Designing a minibinder for leucine-responsive regulatory protein

The target is leucine-responsive regulatory protein from Gammaproteobacteria.

Target sequence: MQKRIEALETQGIITGYTVRVKPGVEHNRIRAWMCVAVEGTKAQSVLQQLRGEPAVFTLHTTNGKWDILLEIRTDSLESFDKILGRIRRIAGISNTETSIQLSTHKA

Starting binder sequence: SKNDVEKAELEIKEDDENITFRLTLYLKNGRDTLVGKVKKDDKEEIKELIEIMKAMLRSNMDNPEEFIEALDLVEELYQ

The predicted pose of the binder on its target:
Amino acid sequence: MQKRIEALETQGIITGYTVRVKPGVEHNRIRAWMCVAVEGTKAQSVLQQLRGEPAVFTLHTTNGKWDILLEIRTDSLESFDKILGRIRRIAGISNTETSIQLSTHKA
Amino acid sequence: SKNDVEKAELEIKEDDENITFRLTLYLKNGRDTLVGKVKKDDKEEIKELIEIMKAMLRSNMDNPEEFIEALDLVEELYQ
């Protein structure tokens, strides 16, 4: 029997921003892969803006469900939240999916 | 500027080897999804992933408490 923890869904309202940054988090870089879906003819503009982000380490176009694949590398949880916020606000981006890297099994 | 999050959904699933956390923030014109997958026996990585999920919930939602409570329960189960 598979154990499943019930998903909780809450309708959110715009909230204030509070971040707690632990000293160890700054020593442990946060790395993530992000897939990006881009609407219409905005792909070049979105790519140009993503090239300008220091936290974007690699940047690729893909085909299929997603249009762009990138790697994020940041030094803290605060920086991670900020880059996700900046990317989500780029005109032309409709959906993102970010997968956090926790363990590296081959470098 | 403030986030335009209209609602959020947290899904926590367990299979034979792994536990997967999926946080979706629903925006007016799209959505952002944050995913983490860790082995169930890796207590340190589970704790780290839960901290990341909590931070994202607190920074993006007015009332994250039910999600935080769910994450706390999961952390207790894997101590």

Every structure and outcome here is a computed prediction, with no experiment to confirm it.

The first mutant is K13T, in the binder's first strand, where the lysine has no lasting contact with the target. K13T leaves the binder neither more nor less potent in predicted binding. The threonine makes no lasting contact either. The binder shifts, and its D62, F67 and A70 come away from target T15, T10 and L8, which suggests that these contacts are dispensable. The starting design remains the running best.

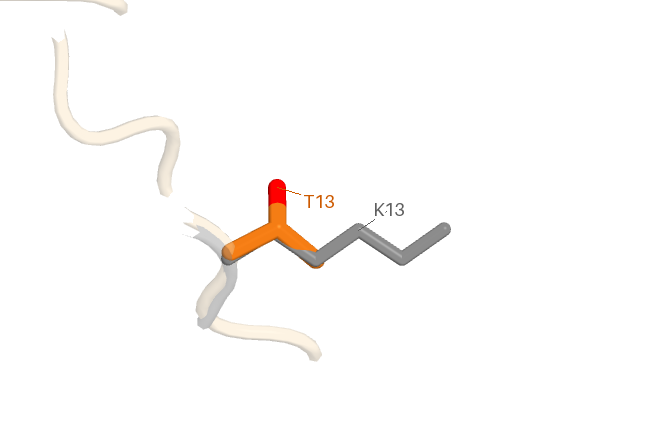
K13T with the old binder laid onto the new pose, the old side chain gray and the new one orange; target residues, otherwise blue, are too distant to draw. The close-ups each come from a single predicted structure, whose polar contacts are dashed; a bond that most other predictions lack is treated as absent in the text.

E9M replaces a glutamate in the same binder strand, also without a steady target partner. Predicted affinity falls far below that of the running best. The binder can no longer be placed reliably on the target, so the contacts offer no explanation, and the swap is dropped.

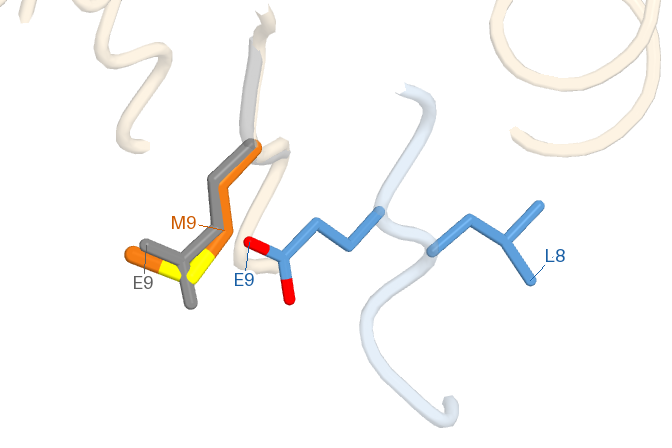
Binder swap E9M, laid onto the earlier design's pose, beside target L8 and E9.

K7G+V35I changes two binder strands. K7, in the first, grazes target Q11 and G12. V35, in the third, rests against target E97 and forms backbone hydrogen bonds with T98 and I100. Modelled binding strength seems lower than for the running best. No dependable pose emerges, and the pair is set aside. A flexible glycine may loosen the first strand, but the swaps cannot be judged separately here.

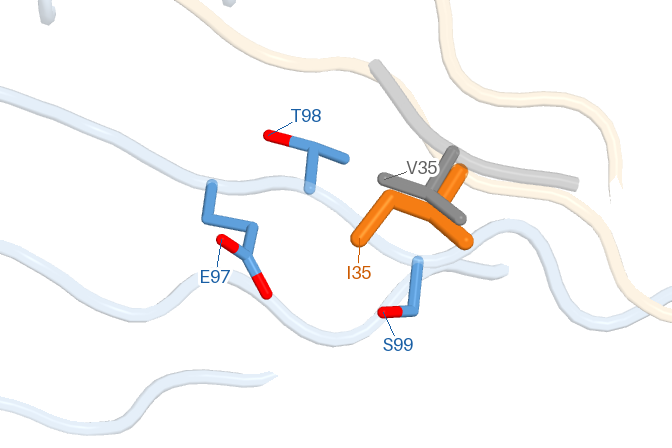
V35I with target E97, T98 and S99.

T24S+V74L alters a second-strand threonine with no regular target contact and a second-helix valine that leans on target I5. The pair produces weaker predicted binding and is not kept. Neither new residue holds on to the target, and the shifted binder gives up its packing on T15, T10 and L8. K13T shed that packing harmlessly, so the lost I5 contact or serine's lower preference for strands are likelier causes.

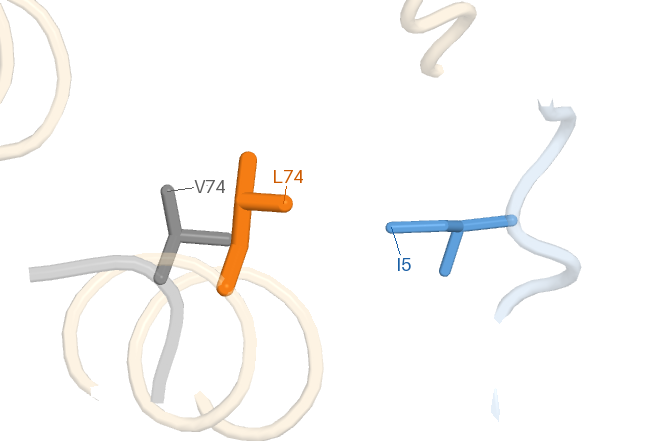
V74L with target I5.

D62E lengthens an acidic side chain in a binder loop, where the aspartate sits against target I14 and T15 and hydrogen bonds to T15. The swap renders the binder about as potent in predicted binding as before. The glutamate has no steady partner, and in the new pose binder F67 and A70 lose their contacts while binder E48 meets target L102. The T15 hydrogen bond appears expendable, and the running best stands.

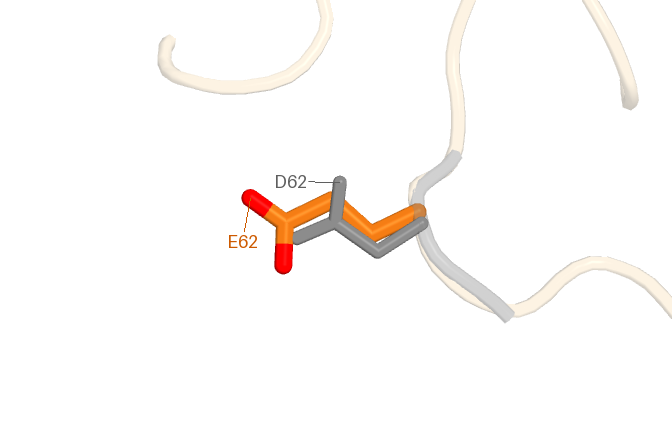
D62E with the old binder laid onto the new pose and no target residue near enough to draw.

K2M falls in the loop at the start of the binder, where the lysine brushes target I14 and T15. Computed affinity matches that of the running best. As the binder moves, the methionine settles against target R89 and binder D62 stops packing on target T15. The trade seems to offer no net benefit and is not carried forward.

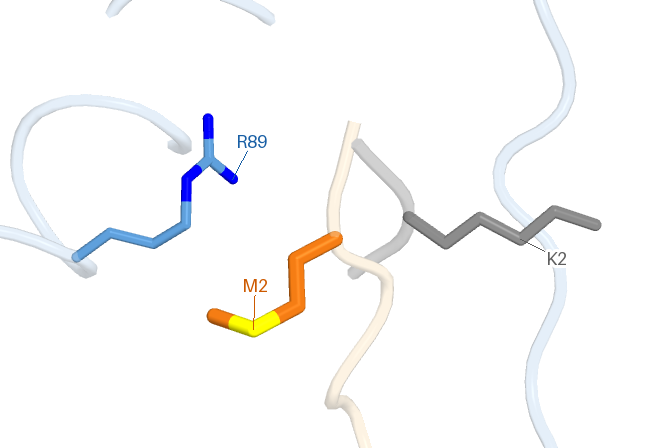
K2M near target R89, with the old binder laid onto the new pose.

K7Q changes only the first-strand lysine that skims target Q11 and G12. Predicted binding strength seems lower than for the running best, so the lysine stays. The glutamine finds no stable contact, and packing on target T15, T10 and L8 goes, though harmless mutants lose that too. Both mutants that remove K7 fare worse, hinting that its charge or structural role matters in a way the contacts do not show.

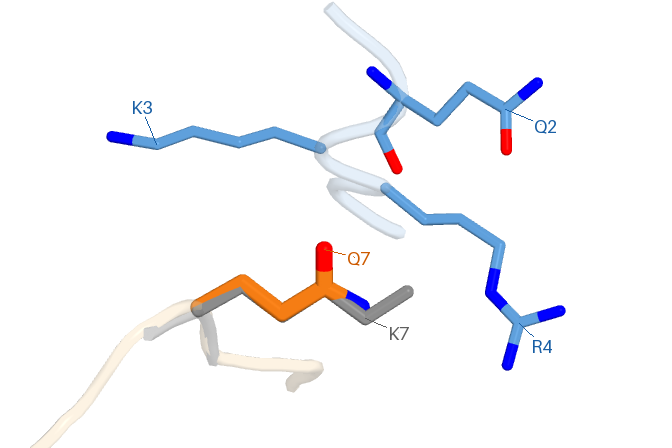
K7Q near target Q2, K3 and R4, with the old binder laid onto the new pose.

E45A+E66K replaces a glutamate in each binder helix. E45, in the first, lies against target L102 and hydrogen bonds to S103, while E66, in the second, only just reaches target L8 and T10. The result is essentially unaltered predicted binding, and neither swap is kept. A45 scarcely reaches L102, and K66 has no lasting partner. The binder again leaves target T15, T10 and L8, while its I52 gains target F80. The S103 hydrogen bond looks inessential.

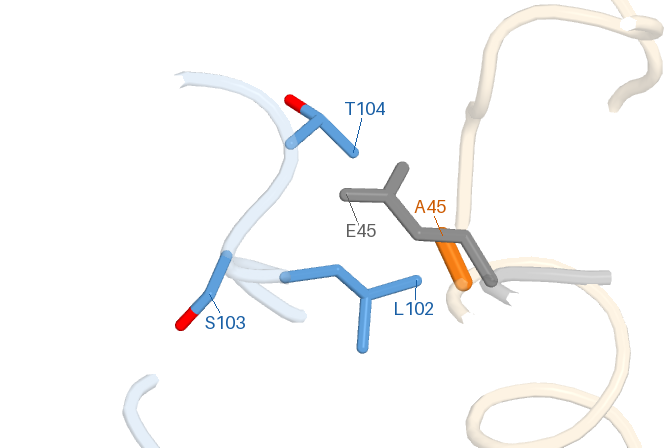
E45A with target L102, S103 and T104.

L34Y sits in the binder's third strand, where the leucine nestles against target F80, T98 and I100. L34Y renders the binder far more potent in predicted binding and becomes the running best. The tyrosine contacts target L84 and T98, and the pose adjusts so that binder A55 meets target L77 and binder M56 meets L84. Binder N60 loses its hydrogen bond to target D81, and packing on target T15 and T10 also goes. The larger aromatic ring probably fills the space between the target's strand and helix better, and helps seat the binder's first helix.

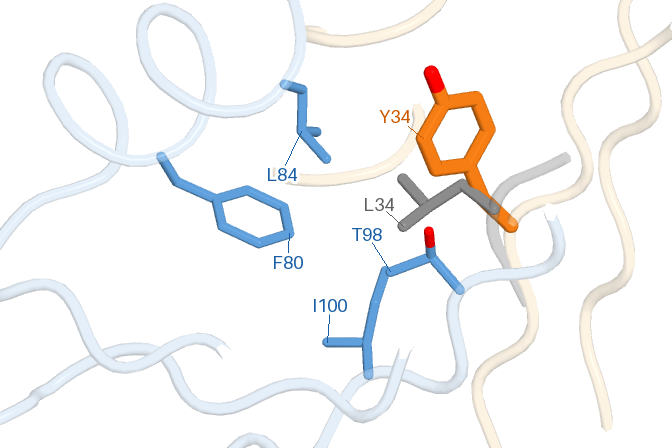
L34Y with target F80, L84, T98 and I100.

D32N+V35H changes residues on either side of the new tyrosine. Binder D32 forms a salt bridge with target R88 and a hydrogen bond to T96, while binder V35 touches target E97 and pairs with the backbone of T98 and I100. Expected affinity drops sharply relative to the running best, and the pair is discarded. N32 still touches R88 and bonds to T96, but a neutral amide cannot form the salt bridge. H35 keeps the valine's contacts and adds target S99. The lost charge pair is a plausible cause, though the histidine may contribute.

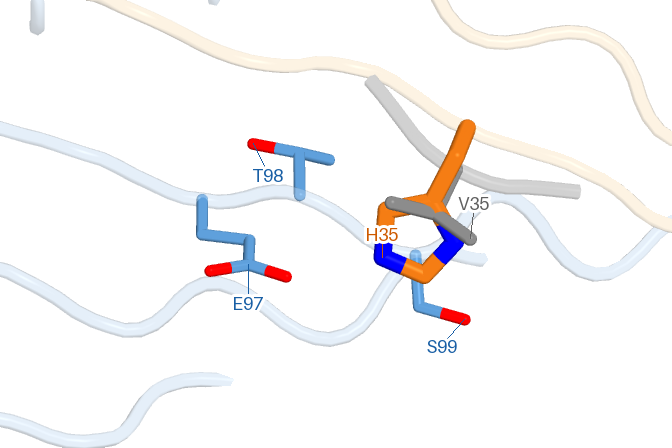
V35H with target E97, T98 and S99.

V35I+E45A combines a swap at the binder valine beside target E97 with one at the glutamate that contacts target L102 and S103. Computed binding strength seems level with the running best, which stays in place. I35 preserves the packing and backbone bonds, A45 only grazes L102, and binder R22 loses its salt bridge to E97. Isoleucine, branched near the backbone like valine, appears to suit this strand.

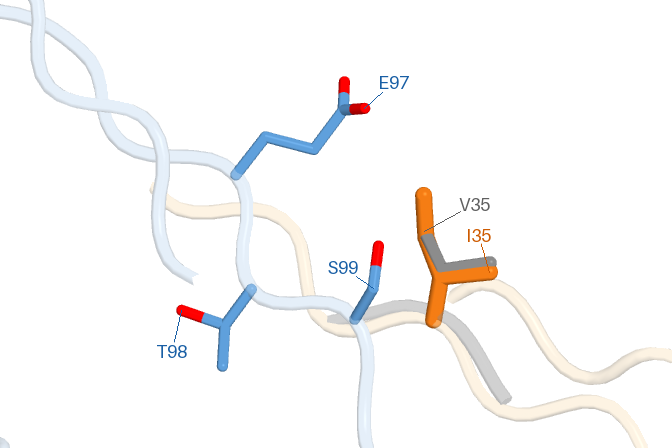
V35I beside target E97, T98 and S99.

R31M+M56E involves the binder's third strand and first helix. R31 makes backbone hydrogen bonds with target S94, N95 and T96 and rests on N95, while M56 lies against target F80, D81 and L84. The pair produces much weaker modelled binding and is dropped. M31 retains the hydrogen bonds but not the N95 packing, and binder L49 slips off target L102. E56 still touches L84 but brings a negative charge close to D81. Repulsion there is a likely cost, although neither swap is tested alone.

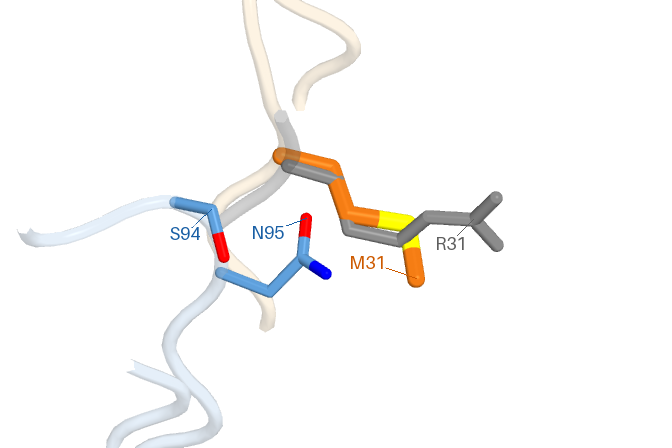
R31M with target S94 and N95.

L27W+T33Q enlarges two binder residues. L27, in the second strand, touches target R88, and T33, in the third, touches target E97 and pairs with the backbone of T96 and T98. The swaps render the binder far less potent in predicted binding and are not kept. Both new residues retain these contacts, while the pose moves and binder N60 gains a hydrogen bond to R88. The contacts do not explain the drop, though the added bulk or the loss of a strand-favoring threonine might.

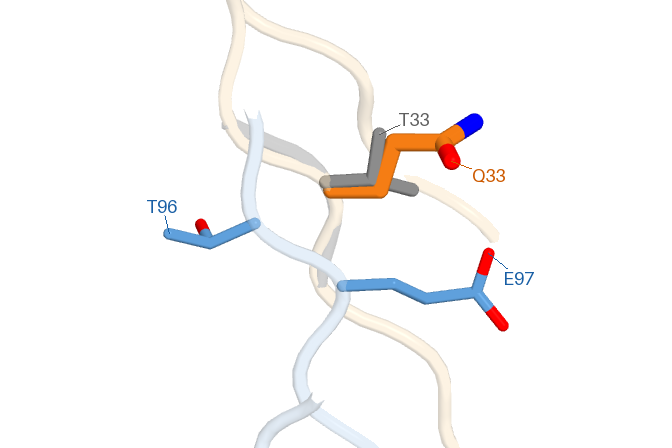
T33Q near target T96 and E97, with the old binder laid onto the new pose.

N29K+M56R changes a binder loop asparagine that brushes target S94, along with the helix methionine lying on target F80, D81 and L84. Predicted affinity increases, and this mutant becomes the running best. R56 keeps the L84 contact and forms both a salt bridge with D81 and a hydrogen bond to its backbone. K29 lands near the like charge of target R88, and binder V35 stops touching target E97. Arginine's match with D81 is the likelier source of the gain and fits the poor showing of the mutant with glutamate here, but it is not isolated from N29K.

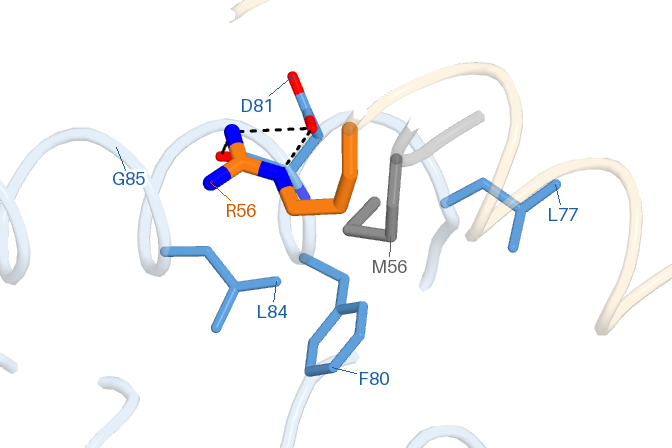
M56R with target L77, F80, D81, L84 and G85.

G36A adds a methyl group in the binder's third strand, where the glycine hardly reaches target I100. Modelled binding strength seems level with the running best. The alanine now rests on I100, but the binder shifts and its L49 loses that same partner. One contact apparently just replaces another, and the glycine stays.

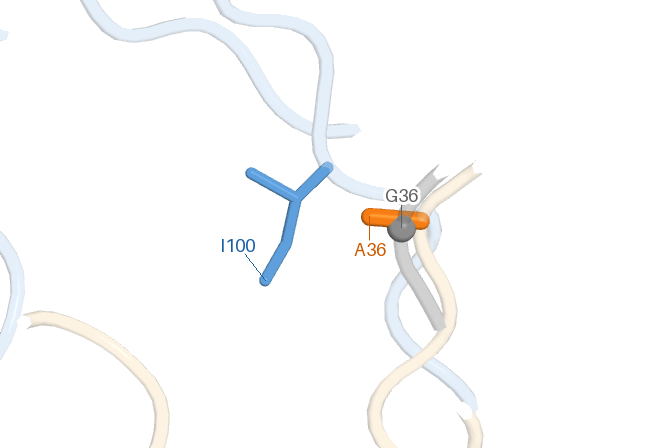
G36A with target I100.

R22E+Y34A reverses the charge of a second-strand arginine that pairs with target E97, and trims the tyrosine lying against target L84 and T98. The pair produces weaker computed binding and is set aside. E22 has no steady partner, and A34 only skims target L84, T98 and I100. In the altered pose binder D4 gains salt bridges with target R88 and R89, but binder D32 and R56 lose their hydrogen bonds to target T96 and D81. Losing the ring probably matters, given what L34Y did alone, though the charge reversal may add to the cost.

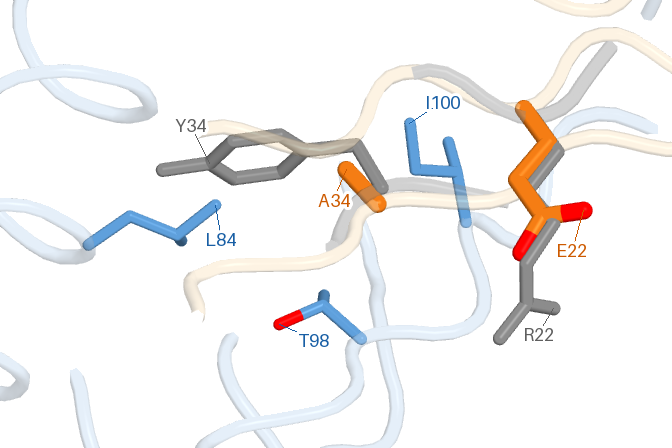
Y34A and R22E with target L84, T98 and I100, the old binder laid onto the new pose.

D32Q+L49F replaces the binder aspartate that engages target R88 and T96, and a first-helix leucine that touches target I100. Predicted affinity decreases steeply relative to the running best, and the pair is discarded. There is no trustworthy pose to inspect. Both mutants that neutralize D32 do very poorly, which points to the R88 salt bridge, but each carries another swap, and phenylalanine could crowd the interface here.

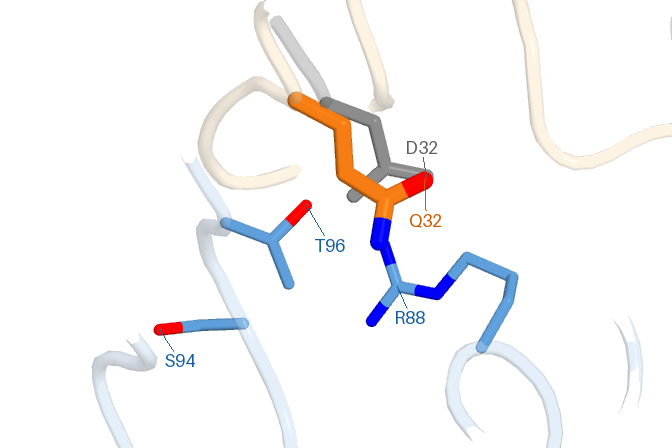
D32Q, laid onto the earlier design's pose, with target R88, S94 and T96.

V35I+E48L changes the binder's third strand and first helix. V35 now holds only its backbone bonds to target T98 and I100, while E48 forms a salt bridge with target R29 and lies against L77 and L102. Predicted binding strength seems higher than for the running best, and both swaps are kept. I35 restores the contact with target E97. L48 gives up the salt bridge and sits against target I30 and L102, and binder I52 also reaches I30. Leucine plausibly suits this greasy patch better than glutamate. V35I brought no gain in its earlier pairings, but it may still share the credit here.

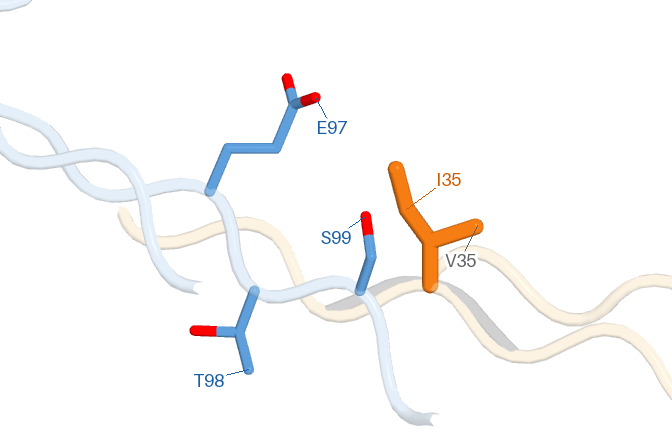
V35I next to target E97, T98 and S99.

That mutant is the best design overall. It carries N29K+L34Y+V35I+E48L+M56R, has a confidently modelled interface, and is predicted to bind far better than the starting design.

Final binder sequence: SKNDVEKAELEIKEDDENITFRLTLYLKKGRDTYIGKVKKDDKEEIKLLIEIMKARLRSNMDNPEEFIEALDLVEELYQ

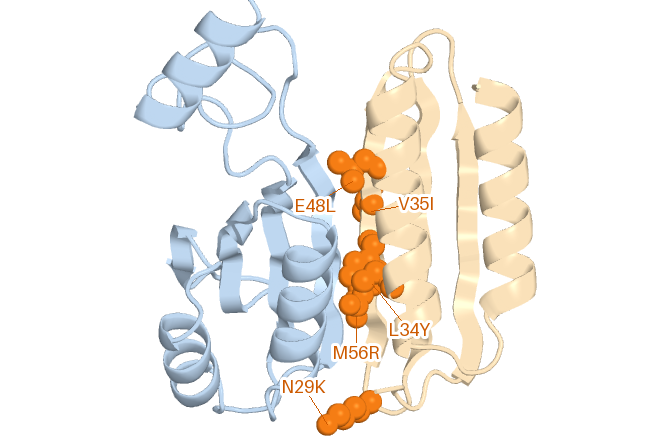
The whole final complex, with the target pale blue, the binder pale orange and the side chains that differ from the start as orange spheres.

For this target, the predictions favor a binder strand that pairs backbone to backbone with target S94 through I100, using binder positions 31, 33 and 35. Along that strand they favor an aspartate at 32 facing target R88, and a tyrosine at 34 reaching target L84 and T98, the only swap that improves the design on its own. Threonine at 33 and valine or isoleucine at 35 are compact, branched choices that fit beside target E97.

The binder's first helix carries the rest of the interface. The favored design places aliphatic side chains at 48, 49 and 52 against the hydrophobic surface of target I30, L77, F80, I100 and L102, and an arginine at 56 that lies on target L84 while pairing with D81. Contacts with target L8, T10, T15 and S103 appear optional.

The predictions argue against neutralizing binder position 32, shrinking 34, placing an acid at 56 or enlarging 27 and 33 together, though all of these warnings come from paired swaps. They also favor leaving binder K7 and E9 alone, since even residues with little target contact can be costly to change.